The binder, an antibody Fv, covered a patch of strands and the adjoining helix on a YggU family protein from Candidatus Woesearchaeota. This surface mixed exposed backbone and hydrophobic side chains with several arginines and lysines.

Target sequence: MDAGKLSQEKQIRIIVKPNAKETKIIGIDEARNALRVDVAAPADKDKANKEVIKFFSRLLKKRVGIAHGLRSKEKILRVMD

Starting design: VH: QVQLQESGAEVMKPGASVKISCKATGYTFTSHLMEWVKQRPGHGLEWIGEIDPKRGTAYYNEKFKGKATFTADTSSNTAYMQLSSLTSEDSAVYYCARESRGFAYWGQGTTLTVSS VL: DIELTQSPATLSVTPGDSVSLSCRASQSVDDYLHWYQQKSHESPRLLIKYATELASGIPSRFSGSGSGTDFTLSINSVETEDFGMYFCQQALMAPYTFGGGTKLEIK

Predicted complex (target, then binder):
């Protein structure tokens, strides 16, 4: 996965699978133009959301928030700066 | 000298629609998200949503879904917000703002008055 | 939605006083908290970004502190131009909510 190209985007669509052993990008859903992401956090929406933010902030070396889908497996990340 | 210039004040009747514009100068229009904010006495500042001018994709506060619609015209460097089915609750000042590590640049505000 | 509670609602001071304004979040927003000033009939002005970073062009008498749920905006030696409304805003999770504001007014 090219983190440099991802960090150029202002918004990133992802599809989350919670309760994974580790948080990682596992592929691309071409039909939805979204990243499939395993999330090492319970299905609890708040915990999964915080894990997603932490992971992508570290990966992209930029601040990341959630613009949409707080209670959904499909989420839109806002990439800041 | 980033500048956001909004369209002028509007007086509208209930049930009508209005389109507020926000013309951006002094930066590459497609390089930043554009934000929309409502300010009404007694209700403070409310985030309506944002649009990515490069892709034309918009995301809304659930409270404003069905009320607000965002578009962006990259040929004129102008963002638009349309408010539909107006009621007196829509009377407010509306701001556009550019997102860049916070809302660093704001339009001057557009006052909308909805009266019967 | 993440609720932001600002206190006090009104602060009456004389120029030269030092003051602190509080913003409390209903859940942690880490350091994703911004502060804005708004004077009568003006657009908001960004003061502090990410809890502690002074925005461009803002005088050093302004400072921010805190993380998680408790945040403070401090003004060292208030000047007459500082009177107005102050709002916090969280930027971690949409909707990007604002606090209800603190009015800083002359005593």
């Amino acid at each position: 996965m090219d983190a440099g190209k991802l960090s150029q985007e202002k918004q990133i669509r992802i599809i989350v699978k919670p309760n994974a052993k580790e948080t990682k990008i596992i592929g691309i859903d071409e039909a939805r133009n979204a990243l499939r992401v395993d999330v090492a956090a319970p299905a609890d929406k708040d915990k999964a959301n915080k894990e997603v933010i932490k992971f992508f902030s570290r990966l992209l070396k930029k601040r990341v928030g959630i613009a949409h889908g707080l209670r959904s497996k499909e989420k839109i990340l806002r990439v800041m700066d | 000298q980033v500048q956001l210039q909004e369209s002028g004040a509007e007086v509208m009747k209930p049930g009508a629609s209005v389109k507020i514009s926000c013309k951006a100068t002094g930066y590459t229009f497609t390089s930043h998200l554009m934000e929309w904010v409502k300010q009404r006495p007694g209700h403070g500042l409310e985030w309506i949503g944002e649009i990515d001018p490069k892709r034309g994709t918009a995301y809304y506060n659930e409270k404003f879904k069905g009320k607000a619609t965002f578009t962006a015209d990259t040929s004129s460097n102008t963002a638009y917000m349309q408010l539909s089915s107006l009621t007196s609750e829509d009377s407010a000042v509306y701001y556009c703002a550019r997102e860049s590590r916070g809302f660093a640049y704001w339009g001057q505000g557009t006052t909308l008055t909805v009266s019967s | 939605d993440i609720e932001l509670t600002q206190s006090p609602a009104t602060l009456s001071v004389t120029p030269g006083d030092s003051v602190s304004l509080s913003c409390r979040a209903s859940q942690s927003v880490d350091d994703y908290l911004h502060w804005y000033q708004q004077k009568s009939h003006e657009s908001p002005r960004l003061l502090i970004k990410y809890a502690t970073e002074l925005a461009s062009g803002i005088p050093s008498r302004f400072s921010g502190s805190g993380s998680g749920t408790d945040f403070t905006l401090s003004i060292n030696s208030v000047e007459t131009e500082d009177f107005g409304m102050y709002f916090c805003q969280q930027a971690l999770m949409a909707p990007y909510t604002f606090g209800g504001g603190t009015k800083l007014e002359i005593k």

All structures and binding outcomes here were computed predictions, and none was measured experimentally. Residues are numbered sequentially along each chain.

## Round 1: light Asp30Leu

Light Asp30, in CDR-L1, only grazed target Lys50 before it became leucine. The mutation was predicted to weaken binding, and the complex could not be modelled confidently. So marginal a contact hardly explained this, though an acid may have suited the nearby lysine.

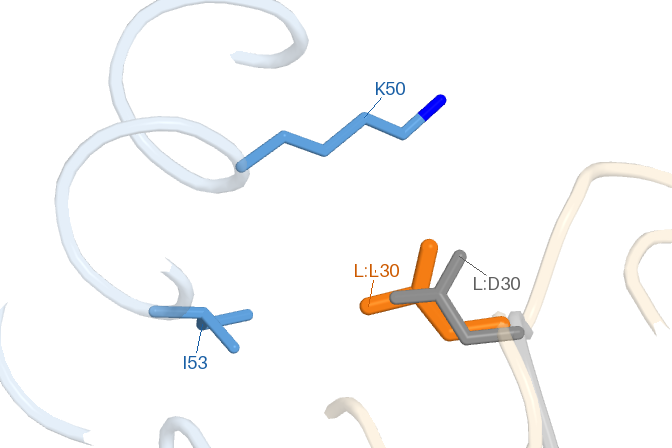
Light Asp30Leu, with the old side chain in gray, the new one in orange, and target Lys50 and Ile53 in blue. Here and below, any dashes link polar atoms that lie close in one sampled model; the text follows the consensus of the predictions, so the two can differ.

## Round 2: light Ala94Leu

Leucine replaced light Ala94, a CDR-L3 residue that hydrogen-bonded backbone to backbone with target Ile66 and rested against Ala67. The variant was inferior by the score. No reliable binding mode emerged, perhaps because the closely paired backbones left little room for leucine.

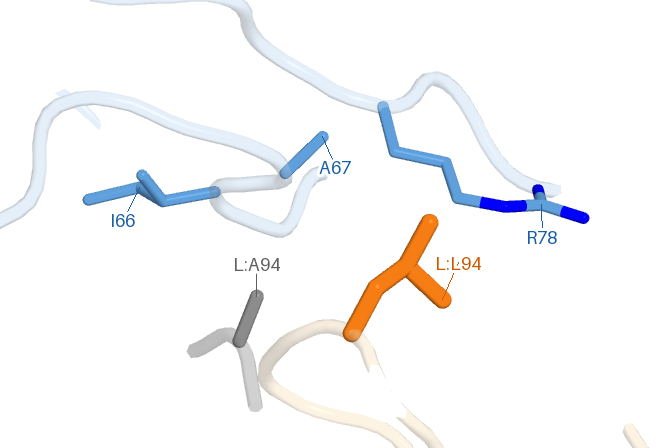
Light Ala94Leu beside target Ile66, Ala67 and Arg78.

## Round 3: light Ser28Tyr

Light Ser28 in CDR-L1, which made a backbone hydrogen bond with target Lys50, was changed to tyrosine. Predicted binding was essentially unchanged, and the starting design remained the incumbent. Packing against Lys50 replaced the hydrogen bond, apparently an even trade.

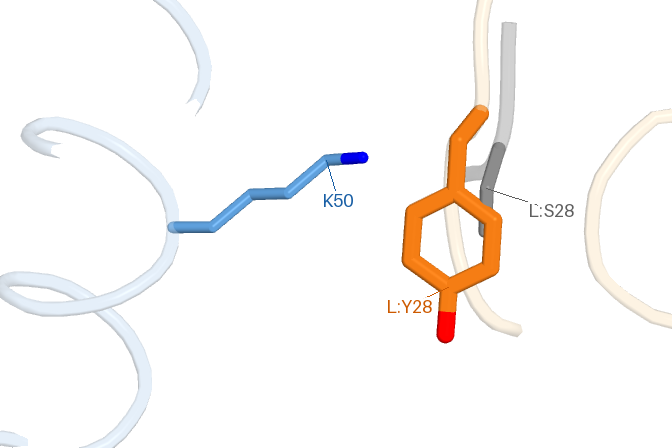
Light Ser28Tyr next to target Lys50.

## Round 4: light Ala94Asn

Light Ala94, paired with the backbone of target Ile66 and touching Ala67, became asparagine. This was predicted to weaken binding, and it left the binder's placement uncertain. With a polar residue faring as leucine had, size looked a likelier problem than polarity.

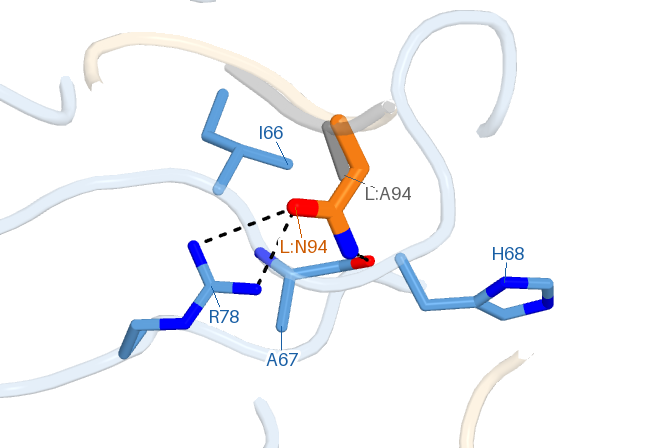
Light Ala94Asn with target Ile66, Ala67, His68 and Arg78.

## Round 5: light Tyr32Leu

Light Tyr32 in CDR-L1 lay against target Arg63, Val64 and Met80 and hydrogen-bonded to the Val64 backbone. With leucine in its place, the design was inferior by the score and had no dependable docking geometry. Leucine offers neither a flat ring nor a hydroxyl, and either loss could have mattered.

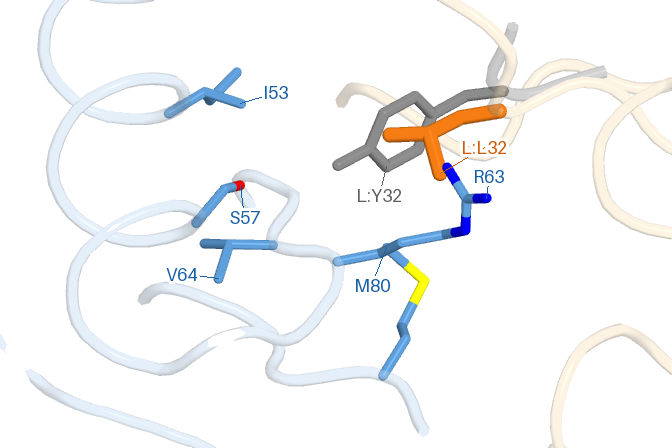
Light Tyr32Leu among target Ile53, Ser57, Arg63, Val64 and Met80.

## Round 6: light Ala94Gly

Glycine removed the methyl group of light Ala94, the residue touching target Ala67 and bonded to the Ile66 backbone. The mutation was predicted to strengthen binding, and this design became the incumbent. The backbone bond survived, while light Tyr96 took over the contact with Ala67. Losing the methyl probably let CDR-L3 settle more comfortably against the strand.

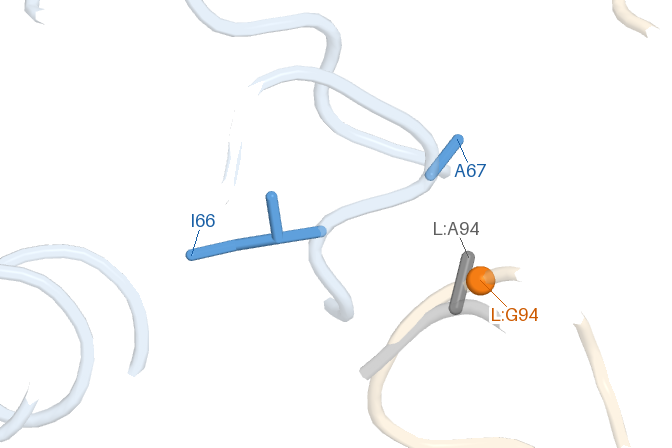
Light Ala94Gly alongside target Ile66 and Ala67.

## Round 7: light Met93Tyr

Next door in CDR-L3, light Met93, which contacted target Ile53 and Leu70 in the incumbent, was mutated to tyrosine. The result was far superior by the score and was carried forward with light Gly94. Tyrosine kept both contacts and added target Ile66, suggesting that a broad ring filled this hydrophobic patch between helix and strand better than flexible methionine. Elsewhere, heavy Glu99 lost its salt bridge to target Arg78.

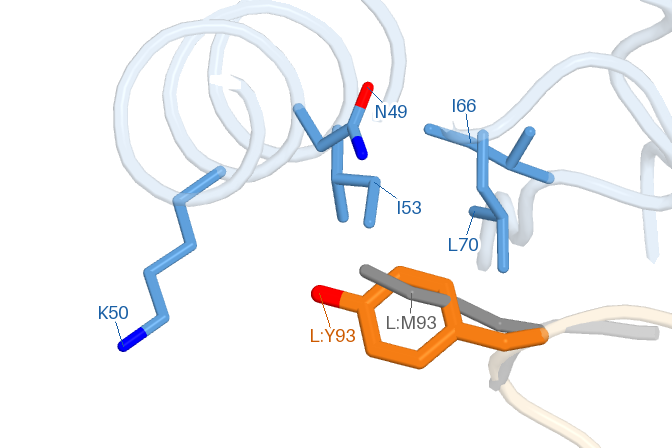
Light Met93Tyr amid target Asn49, Lys50, Ile53, Ile66 and Leu70.

## Round 8: light Gly94Leu

Light Gly94, whose contact was the backbone bond to target Ile66, became leucine. Predicted binding weakened sharply, and no trustworthy complex was obtained. Tyrosine at the neighbouring position had seemingly made no extra room here.

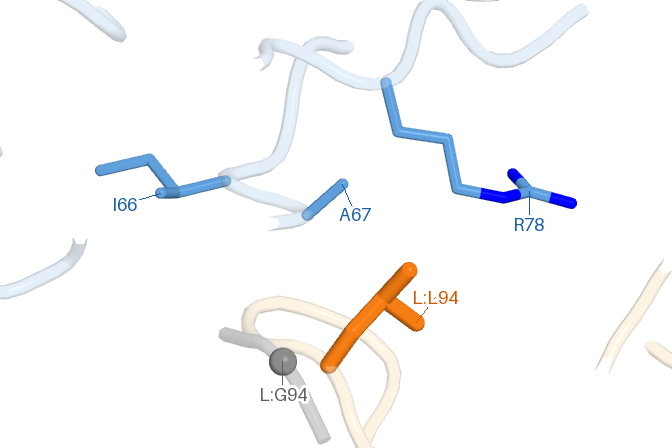
Light Gly94Leu near target Ile66, Ala67 and Arg78.

## Round 9: heavy Glu99Lys

Heavy Glu99 in CDR-H3, by now just brushing target Met80, had its charge reversed with lysine. By the score, the variant was far inferior. The lysine made only glancing contact with target Arg78, Met80 and Asp81, and heavy Leu33 came away from target Gln11. A positive charge probably disturbed the acidic surroundings of Arg78, even with no Glu99 salt bridge left to break.

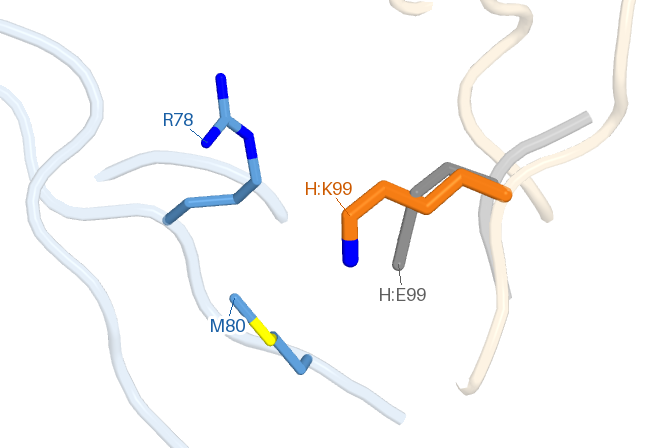
Heavy Glu99Lys with target Arg78 and Met80.

## Round 10: heavy Tyr59His

Histidine replaced heavy Tyr59 in CDR-H2, which leaned on target Gln11 and Ile76 and hydrogen-bonded to Arg13. The two designs were about level by the score, so tyrosine stayed. Histidine kept the Ile76 contact, hydrogen-bonded to Gln11 and reached target His68, plausibly offsetting the lost bond to Arg13.

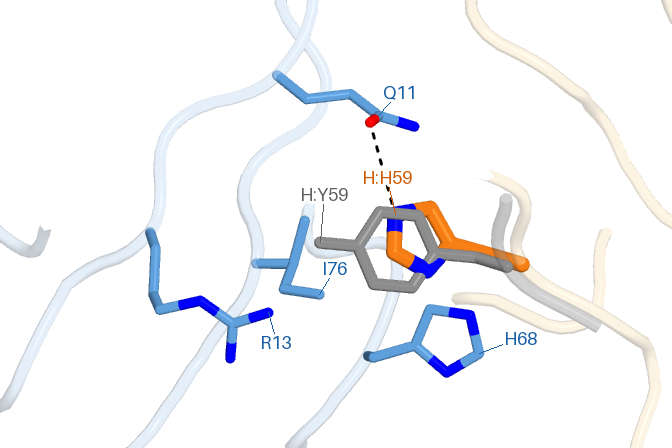
Heavy Tyr59His among target Gln11, Arg13, His68 and Ile76.

## Round 11: light Gly94Phe

Phenylalanine was substituted for light Gly94, the backbone partner of target Ile66. It was predicted to weaken binding greatly. The backbone bond held and the ring met target Ala67 and Arg78, but light Tyr96 lost its packing with target Arg78, heavy Leu33 with Gln11, and heavy Tyr59 with Ile76. Heavy Glu99 also ended up near the like charge of target Asp81. The ring appeared to win its contacts by displacing others.

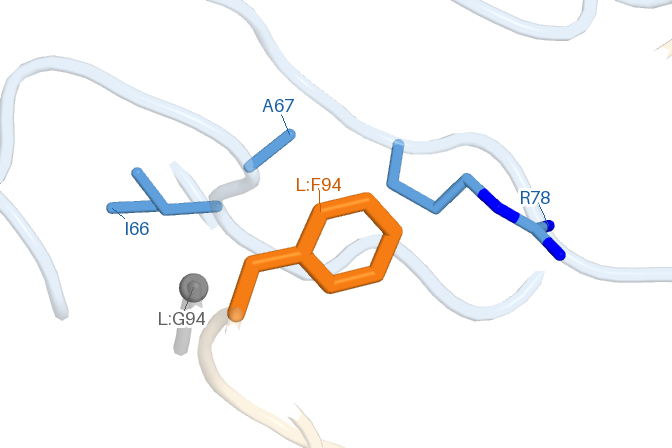
Light Gly94Phe beside target Ile66, Ala67 and Arg78.

## Round 12: light Asp31Glu

Light Asp31 in CDR-L1, salt-bridged to target Arg63, was lengthened to glutamate. The design proved inferior by the score. The bridge persisted and heavy Glu99 regained its own with target Arg78, so the contacts did not account for the result. A longer, more flexible side chain may have cost more to hold in place.

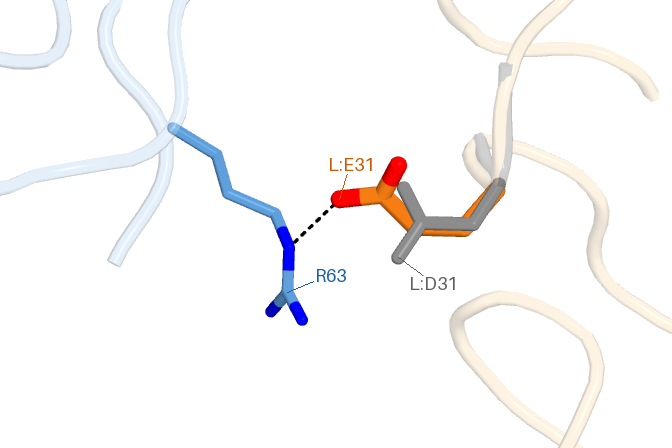
Light Asp31Glu next to target Arg63.

## Round 13: light Tyr93Phe

Light Tyr93, lying on target Ile53, Ile66 and Leu70, was changed to phenylalanine. Removing the hydroxyl was predicted to weaken binding, and tyrosine was retained. Phenylalanine touched the same residues, which left the hydroxyl's apparent contribution unexplained.

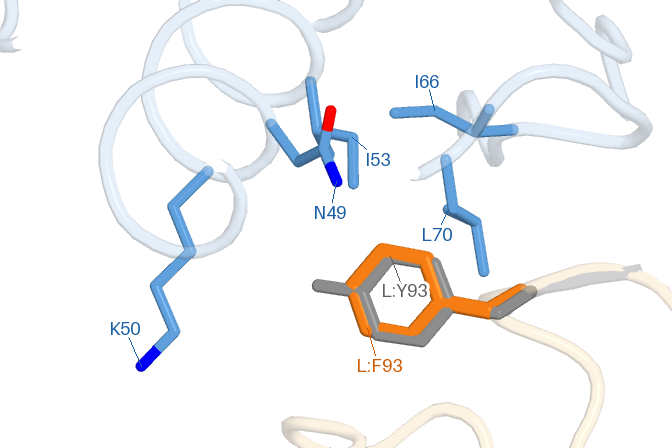
Light Tyr93Phe amid target Asn49, Lys50, Ile53, Ile66 and Leu70.

## Round 14: light Tyr50Phe

Light Tyr50 in CDR-L2, lying against target Arg63, was likewise changed to phenylalanine. This variant was superior by the score and became the incumbent. The ring stayed on Arg63, while heavy Asp52 came near the like charge of target Glu9, hardly a reason for the gain. The ring seemed sufficient here, but the contacts did not show why dropping the hydroxyl helped.

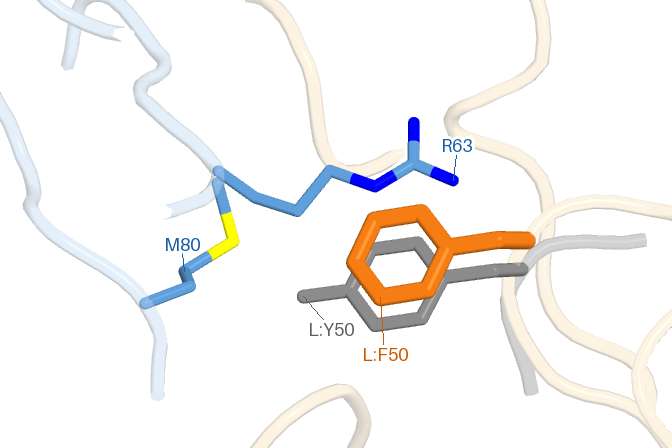
Light Tyr50Phe with target Arg63 and Met80.

## Round 15: light Gly94Leu

Light Gly94, still bonded to the backbone of target Ile66, was again replaced by leucine, now with light Phe50 present. Binding was predicted to weaken severely, and the binder could not be placed with confidence. Crowding against the strand remained the simplest interpretation.

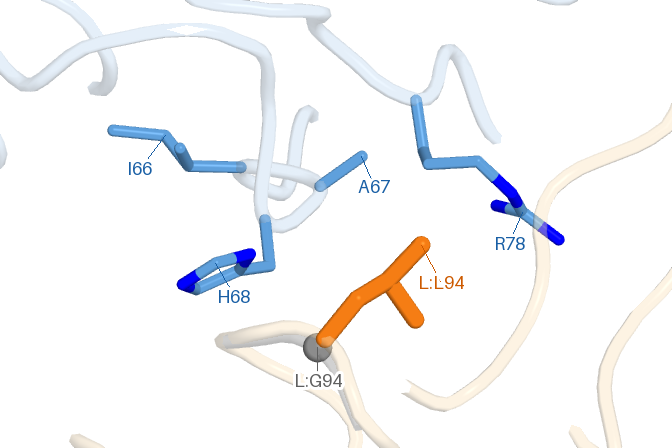
Light Gly94Leu near target Ile66, Ala67, His68 and Arg78.

## The resulting design

The best design came from round 14 and carried light Ala94Gly, Met93Tyr and Tyr50Phe, with the heavy chain unchanged. It was far superior to the start by the score, and its interface was predicted with confidence.

Final design: VH: QVQLQESGAEVMKPGASVKISCKATGYTFTSHLMEWVKQRPGHGLEWIGEIDPKRGTAYYNEKFKGKATFTADTSSNTAYMQLSSLTSEDSAVYYCARESRGFAYWGQGTTLTVSS VL: DIELTQSPATLSVTPGDSVSLSCRASQSVDDYLHWYQQKSHESPRLLIKFATELASGIPSRFSGSGSGTDFTLSINSVETEDFGMYFCQQALYGPYTFGGGTKLEIK

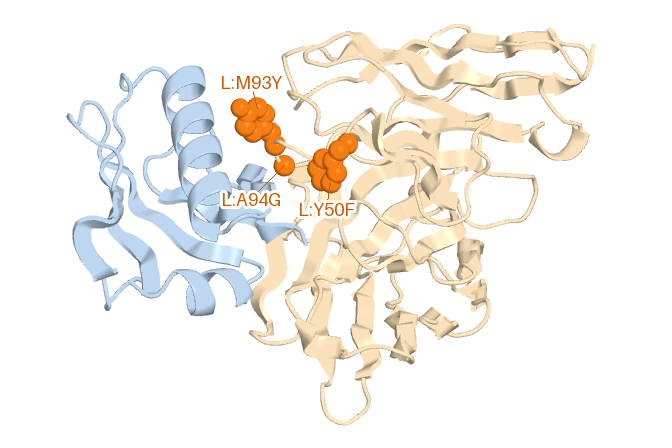
The whole final complex, with the target in pale blue, the binder in pale orange, and side chains that differ from the start as orange spheres.

## What the target wanted

The predictions favored a CDR-L3 lying close along the target strand, with light Leu92 and Gly94 bonded to the backbone of target Ile66. Glycine did best at light 94, and everything tried that was larger than alanine was detrimental. Bulk belonged at light 93, where tyrosine covered target Ile53, Ile66 and Leu70 and outranked both methionine and phenylalanine.

Around target Arg63, the predictions preferred a short acid at light 31, tyrosine at light 32 and phenylalanine at light 50. Target Arg78 was held by salt bridges from heavy Glu35 and Glu50, and target Glu9 by heavy Lys54 and Arg55, although no mutation tested those pairings. Light 28 and heavy 59 each tolerated the substitution tried, without benefit.

The predictions argued against leucine at light 30 or 32 and, most strongly, against bulk at light 94 or a positive charge at heavy 99, beside target Arg78.